Q: A cysteine lies among tyrosines and aliphatic side chains at this mostly helical site on a DUF3791 domain-containing protein from Bacteroidales. The binder is a nanobody, numbered sequentially along its chain.

Target: MTREHVEYITAVIGTLSLMLGVSSSCIYNRINAAGIIDGYLVKCYDVLHTFSLEYVAQDIIDIMKRKGLEIC

Starting binder: QVKLEESGGGSVQAGGSLRLSCAASGHSSDFLSMGWFRQVPGKEREGVARIRISDGRTWYADSVRDRFTISQDNAKNTVYLQMNSLKLEDTAIYYCTLLILSGWDDISGEPVWGQGTQVTVSS

Predicted starting complex, target first:
């Protein structure tokens, strides 16, 4: 995982924290347990990083809902 | 293996319109979203528009907002990019993209890229 990936993941989690009003550590733990960090954010980085953080954060909310999981 | 077939590129004068199409081969409930990138030679690819397959929610780059419209025909696994009021700076190679998100416990994302289609806008 590169520095660019780490910075991107941090920005997305921060955006989710602002959108949902919950802590970044809770968001990280939940989405990481769902495989979103490595399987989505890292694997699809080249497509995702050019879109807005809010659009990608909404994708994550919808992916978690599709899986029947709560973010926090 | 999923493949993307792009069509609709070409040359047009500024102020004109073009409509791009991108069809995904095969069928999968794992299709998350489809969209378009563009690349001017010597520059990085930039996102243009994206549509989430499940609900039709769209995103647009600021540079194309209100001029470009992305839409889908789910029966054909096809997305369209209607490009209106074209400008010289819209000249680029346009790439269709598809994000596939498979797996339940271990999510595995897979980006698929088209071969690209040239759009040329002249004065």
């Amino acid at each position: 995982m590169t520095r660019e990936h780490v910075e991107y993941i941090t920005a997305v989690i921060g955006t989710l924290s602002l959108m949902l009003g919950v802590s970044s550590s809770c968001i990280y733990n939940r989405i990481n347990a769902a495989g979103i960090i490595d399987g989505y954010l890292v694997k699809c980085y080249d497509v995702l990083h050019t879109f807005s953080l809010e659009y990608v954060a909404q994708d994550i909310i919808d992916i978690m809902k599709r899986k029947g999981l709560e973010i926090c | 293996q999923v493949k993307l077939e792009e069509s609709g590129g070409g040359s047009v004068q500024a102020g004109g319109s073009l409509r791009l199409s991108c069809a995904a081969s095969g069928h999968s409930s794992d299709f998350l979203s489809m969209g378009w990138f563009r690349q001017v030679p010597g520059k990085e690819r930039e996102g243009v528009a994206r549509i989430r397959i499940s609900d039709g929610r769209t995103w647009y780059a600021d540079s194309v907002r209100d001029r470009f419209t992305i839409s889908q025909d789910n029966a054909k696994n096809t997305v369209y990019l209607q490009m209106n009021s074209l400008k010289l700076e819209d000249t680029a190679i346009y790439y269709c993209t598809l994000l596939i998100l498979s797996g339940w416990d271990d999510i595995s994302g897979e980006p698929v890229w088209g071969q690209g289609t040239q759009v040329t806008v002249s004065s």

What kind of evidence is there?

A: Every structure and binding effect here is computed, not measured. Each mutant is compared with the reference, the best binder so far, initially the starting one.

Q: Take R to K at positions 50 and 52 in CDR2. R50 rests on the target's F51, and R52 forms salt bridges with its D59 and D62. Does this mutant hold on as well?

A: No, its predicted hold is far weaker. Both lysines form salt bridges, but the binder's L101 leaves the target's Y40 and I63. Keeping the charge is apparently not enough.

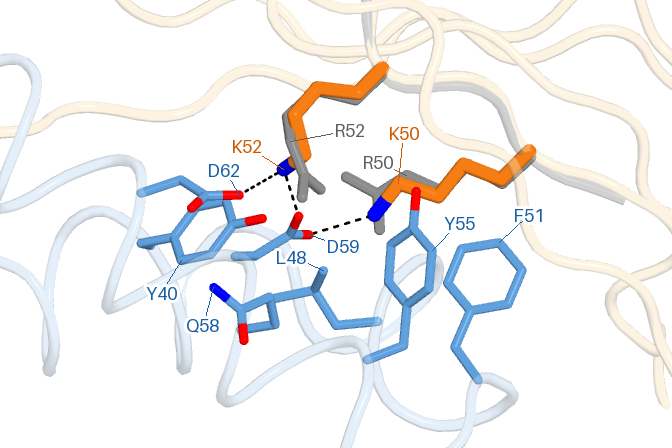
R to K at positions 50 and 52 near the target's F51, D59 and D62, with old side chains gray, new ones orange and target residues blue. Here and below, any dashes link polar atoms that lie close in one sampled model; a bond that most other predictions lack is treated as absent in the text.

Q: Any penalty from D to G at position 30 in CDR1 and T to S at 58 in CDR2? The old residues graze the target's R66 and Y55, respectively.

A: None is predicted, and no bonus either. G30 has no lasting contact and S58 still grazes Y55, so little seems at stake. The reference stands.

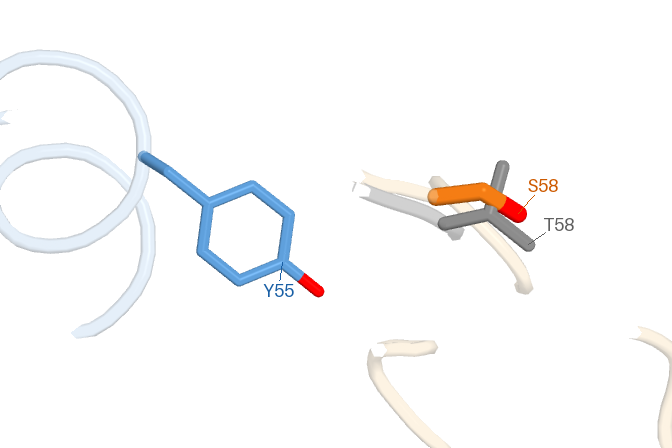
T to S at position 58, beside the target's Y55.

Q: L99 in CDR3 lies against the target's C44 and V47. Is binding less tight after L to Y at position 99?

A: Yes, far less tight in the prediction, which finds no reliable pose. The larger, polar-tipped ring may not fit that hydrophobic patch. L99 stays.

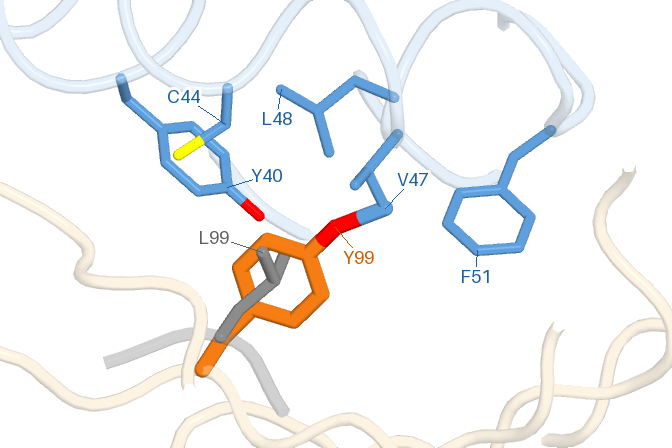
L to Y at position 99, with the target's Y40, C44 and V47.

Q: What happens with I to L at position 51 in CDR2 and P to T at 111 in CDR3? I51 skims the target's Y55, and P111 its K43, C44 and V47.

A: Predicted binding stays put, as does the reference. L51 remains marginal, and T111 settles against C44 and V47 without evident benefit.

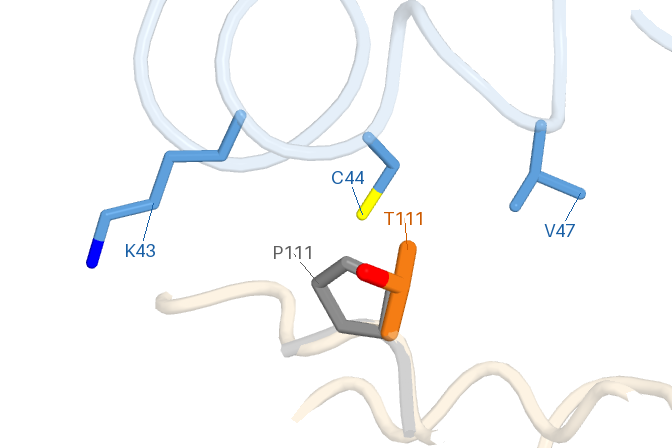
P to T at position 111, near the target's K43, C44 and V47.

Q: Now I to V at position 51 and L to R at 101, where the CDR3 leucine meets the target's Y40 and I63. Does the hold survive?

A: It is predicted to weaken greatly. V51 still skims the target's Y55, but R101 lands near its R66, and hydrogen bonds to its K43 and K67 disappear. Trading hydrophobic packing for charge repulsion is the likelier cause, though the substitutions come together.

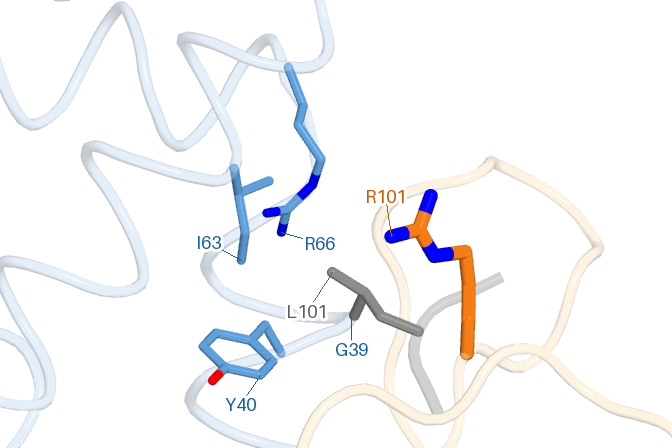
L to R at position 101, with the target's Y40, I63 and R66.

Q: G109 in CDR3 shares a backbone hydrogen bond with the target's G39. Any penalty from G to A at position 109?

A: None; the prediction is a bonus, and this becomes the reference. A109 keeps that bond and adds one from its backbone to the target's K43, though some contacts elsewhere go. The methyl may steady the loop in a suitable shape.

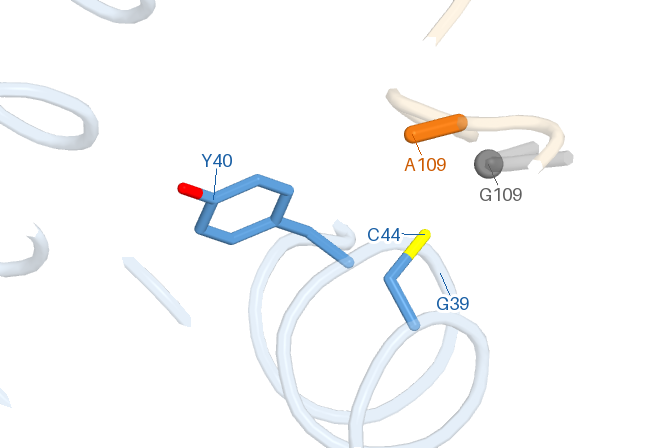
G to A at position 109, beside the target's G39 and Y40.

Q: Is binding less tight after L to V at position 32 in CDR1 and L to K at 101? L32 now contacts the target's Y40, D59 and I63, and L101 its I63 and K67.

A: Yes, less tight as modelled. V32 hardly reaches Y40, and K101 sits near the target's R66, as arginine does. Lost packing and repulsion could both contribute. The leucines stay.

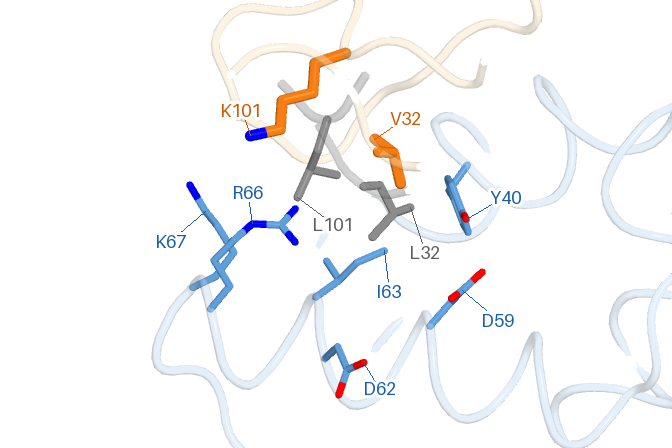
L to V at position 32 and L to K at 101, with the target's Y40, I63 and R66.

Q: What about I to A at position 51 and A to S at 109? I51 brushes the target's Y55, while A109 bonds to its G39 and K43.

A: Predicted binding falls sharply. S109 keeps the G39 bond and meets the target's Y40 but loses K43, and the binder's I107 loses its backbone bond to the target's A34. The hydroxyl may disturb the loop, or A51 may underfill the nanobody's own core.

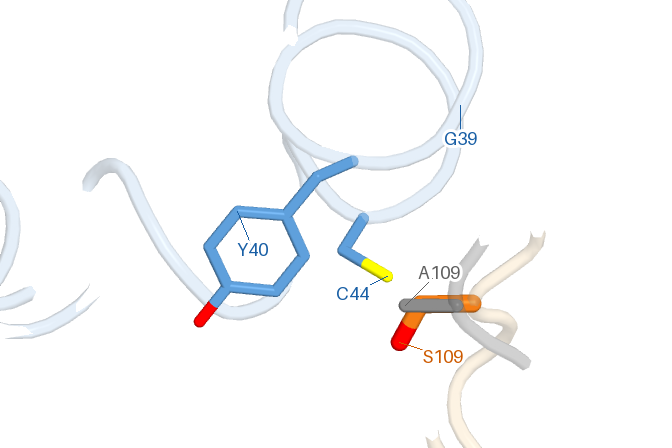
A to S at position 109, near the target's G39 and Y40.

Q: Consider F to L at position 31, L to V at 99, A to N at 109 and P to K at 111. F31 in CDR1 grazes the target's R66; the others face its stretch from G39 to V47. Does this hold as well?

A: No, far less well by prediction, with no trustworthy pose to inspect. Three substitutions alter one closely fitted region, but none can be singled out. The reference is unchanged.

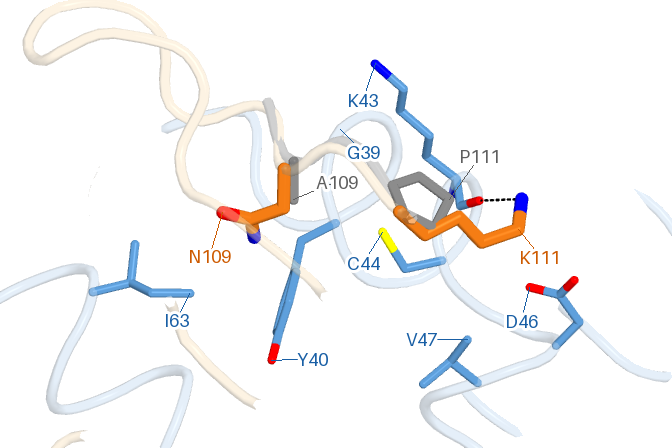
A to N at position 109 and P to K at 111, with the target's G39, K43, C44 and V47.

Q: Any penalty from R to K at position 52 and S to G at 54? R52 hydrogen-bonds to the target's Y55, pairs with its D59 and lies along Q58 and D62. S54, also in CDR2, bonds to D62.

A: Yes, a predicted penalty, so neither is kept. K52 pairs with both aspartates but drops the Y55 bonds, and G54 loses contact. The missing hydrogen bonds may matter more than an extra salt bridge.

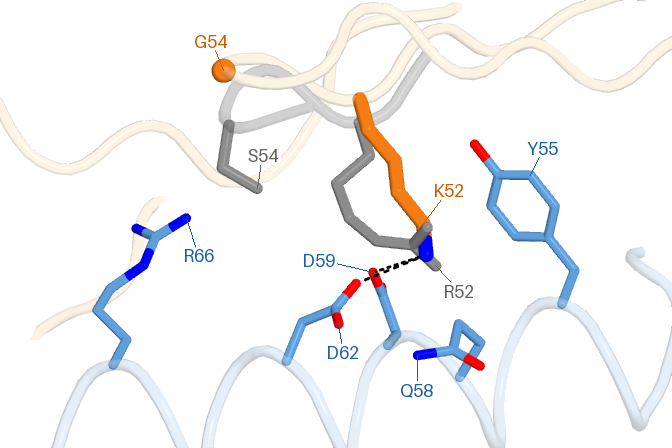
R to K at position 52 and S to G at 54, with the target's Y55, D59 and D62.

Q: D106 in CDR3 just reaches the target's A34 and G35. Is binding less tight after D to I at position 106?

A: No, it is predicted to be about equally tight. I106 only skims those residues and the target's A33, probably too lightly for its chemistry to matter. The reference stands.

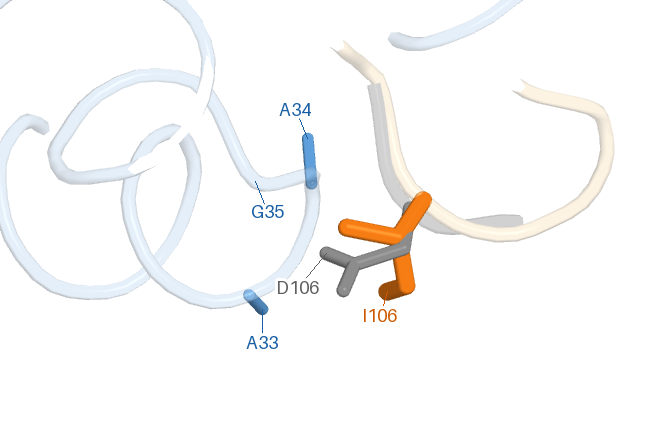
D to I at position 106, beside the target's A33, A34 and G35.

Q: What happens when that substitution joins L to F at position 32, G to P at 103 and W to G at 104? L32 meets the target's Y40, D59 and I63. In CDR3, G103's backbone bonds to the target's K67, and W104 leans on that lysine.

A: Predicted binding increases, and all four enter the reference. F32 covers D59 and I63, G104 takes over the K67 bond from position 103, and the binder's L99 and A109 reach Y40. A reshaped CDR3 may be responsible. I106 is neutral alone, and the others are not separated.

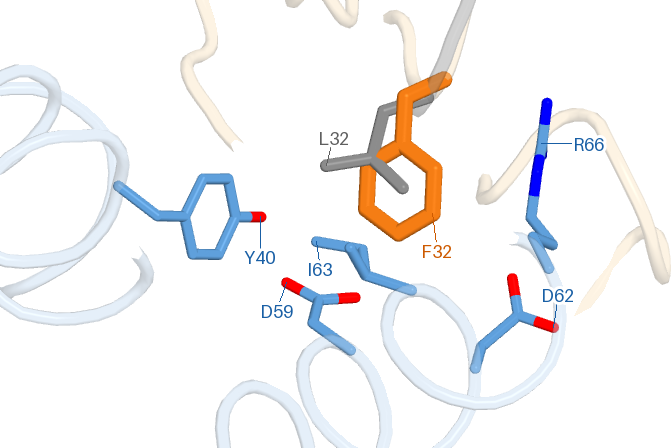
L to F at position 32, with the target's Y40, D59 and I63.

Q: S108 in CDR3 hydrogen-bonds to the target's K43. Does the mutant with S to N at position 108 hold on as well?

A: Yes, just as well in the prediction. N108 makes the same bond, so either polar group seems to serve. S108 stays.

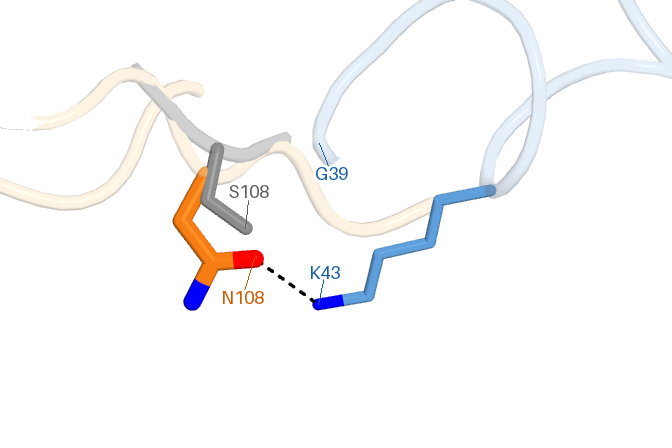
S to N at position 108, near the target's G39 and K43.

Q: Any penalty from I to V at position 107? This CDR3 residue bonds to the backbone of the target's A34 and nestles among A34, I36, I63 and K67.

A: Neither penalty nor bonus is predicted. Valine preserves all those contacts, suggesting that the extra carbon is dispensable. The reference keeps I107.

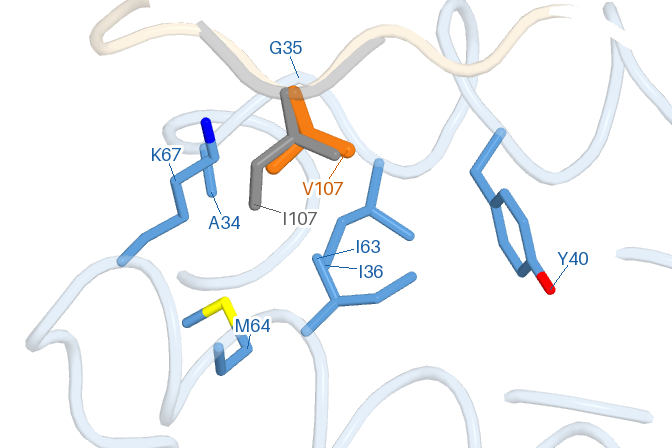
I to V at position 107, among the target's A34, I36, I63 and K67.

Q: Take D to E at position 30, I to V at 51, R to N at 52 and S to Y at 102. D30 pairs with the target's R66, I51 skims its Y55, R52 engages Y55, Q58, D59 and D62, and S102's backbone bonds to K67. Is binding less tight?

A: No, about equally tight as computed, so the reference stands. E30 loses the salt bridge, V51 stays marginal and Y102 keeps the backbone bond. N52 hydrogen-bonds to Y55 and D59, while the binder's R57 gains contacts with Y55 and Q58. With that possible compensation, position 52 seems able to do without a charge.

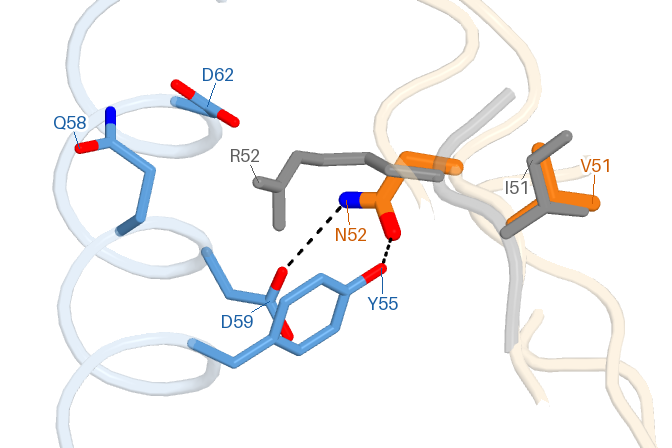
R to N at position 52 and I to V at 51, with the target's Y55, Q58 and D59.

Q: What happens with F to L at position 32 and S to D at 108? F32 covers the target's D59 and I63, and S108 bonds to its K43.

A: Predicted binding stays put, and neither is adopted. L32 meets the target's Y40 and I63, and D108 forms a salt bridge with K43. Unless the effects cancel, the ring is optional and the charge adds little.

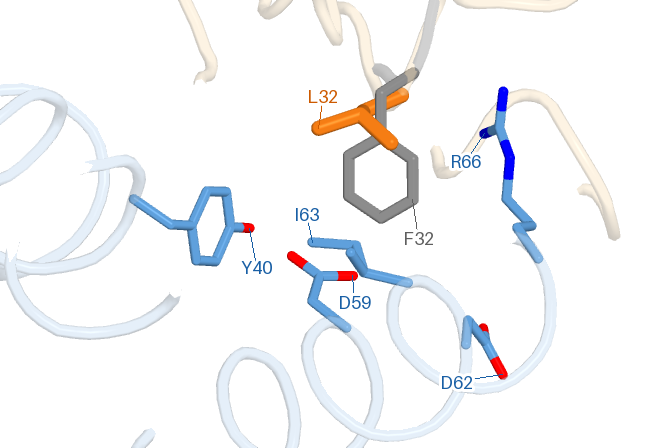
F to L at position 32, near the target's Y40, D59 and I63.

Q: Now G to S at position 56 and R to G at 57 in CDR2. G56 has no lasting contact, and R57's backbone bonds to the target's Y55. Does this hold on as well?

A: Yes, and even better by prediction, making it the reference. S56 stays clear of the target and G57 keeps the bond. The binder's R52 regains packing and a hydrogen bond with Y55, and its F32 reaches the target's D62. Moving the glycine may let the turn settle, though neither substitution is tested alone.

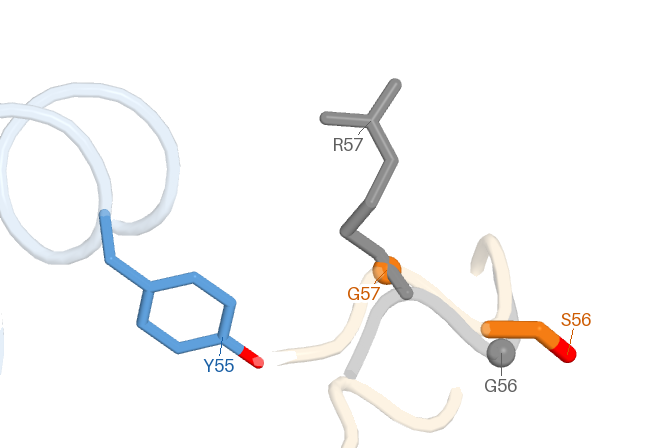
G to S at position 56 and R to G at 57, beside the target's Y55.

Q: Any penalty from P to M at position 111, where proline brushes the target's K43, C44 and V47?

A: None is predicted, nor any bonus. M111 rests on V47, but the binder's L99 leaves C44, perhaps offsetting the gain. P111 stays.

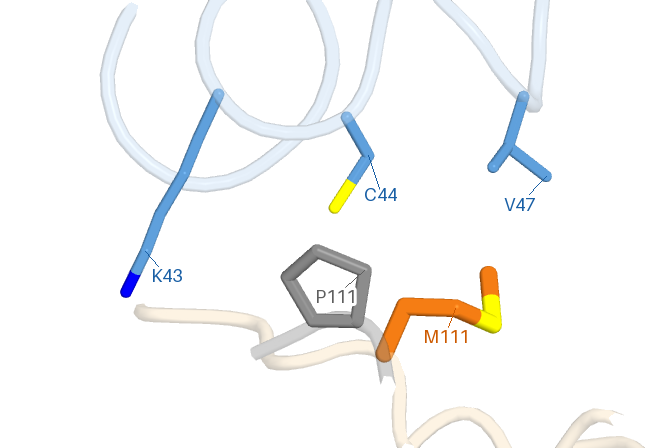
P to M at position 111, with the target's K43, C44 and V47.

Q: Is binding less tight after G to K at position 104 and I to S at 107? G104's backbone bonds to the target's K67, while I107 bonds to its A34 and fills the space by I36 and I63.

A: Yes, less tight in the model, so both are dropped. K104 has no stable contact. S107 trades its packing and A34 bond for a backbone bond to the target's K43, and the binder's A109 loses the target's G39. Serine probably cannot anchor the loop as isoleucine or valine does, though the lysine may contribute.

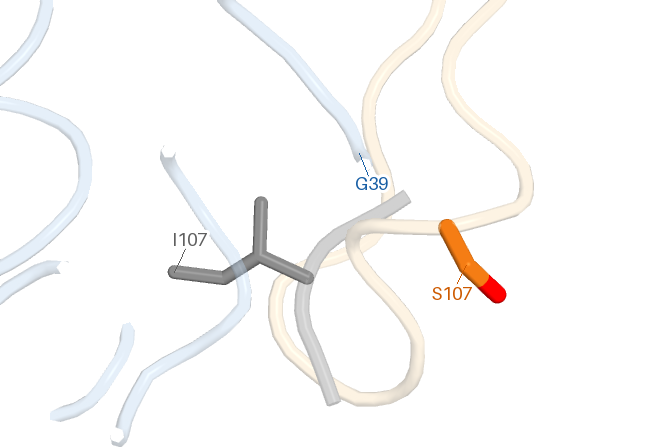
I to S at position 107 near the target's G39, with the old binder laid onto the new pose.

Q: Which design is best overall?

A: The one carrying F32, S56, G57, P103, G104, I106 and A109. It is predicted to bind far better than the start, with a confidently modelled interface.

Final binder: QVKLEESGGGSVQAGGSLRLSCAASGHSSDFFSMGWFRQVPGKEREGVARIRISDSGTWYADSVRDRFTISQDNAKNTVYLQMNSLKLEDTAIYYCTLLILSPGDIISAEPVWGQGTQVTVSS

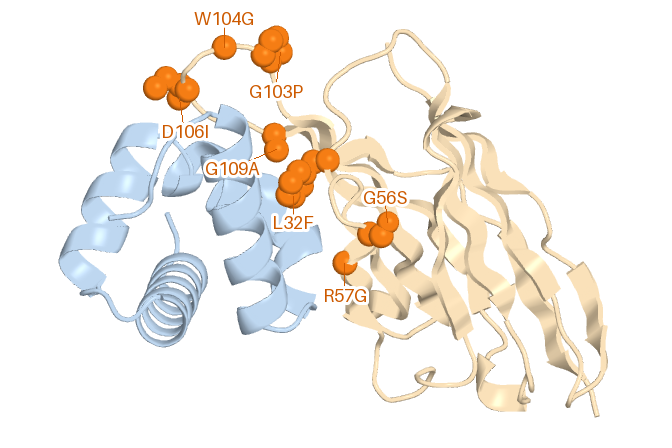
The final complex, with the target pale blue, the binder pale orange and side chains that differ from the start as orange spheres.

Q: What does this target want from a binder?

A: The predictions favor hydrophobic packing secured by backbone hydrogen bonds. In CDR3, that means leucine at 99 against the target's Y40, C44 and V47, leucine at 101 against its I63, and isoleucine or valine at 107 beside its I36. Alanine at 109 bonds to the target's G39 and K43, and a small polar or acidic residue at 108 also engages K43.

Elsewhere they favor phenylalanine or leucine at 32, and arginine or asparagine at 52, bonding to the target's Y55 and D59. The pairs S56 with G57 and P103 with G104 arrive in improved mutants. The binder's F37, W59 and W113, never varied, cover the target's V47, F51 and Y55 between them.

The predictions disfavor tyrosine at 99. With less certainty, since these come in combinations, they also disfavor positive charge at 101 near the target's R66, lysine at 52, valine at 32, serine at 107 and anything larger than alanine at 109.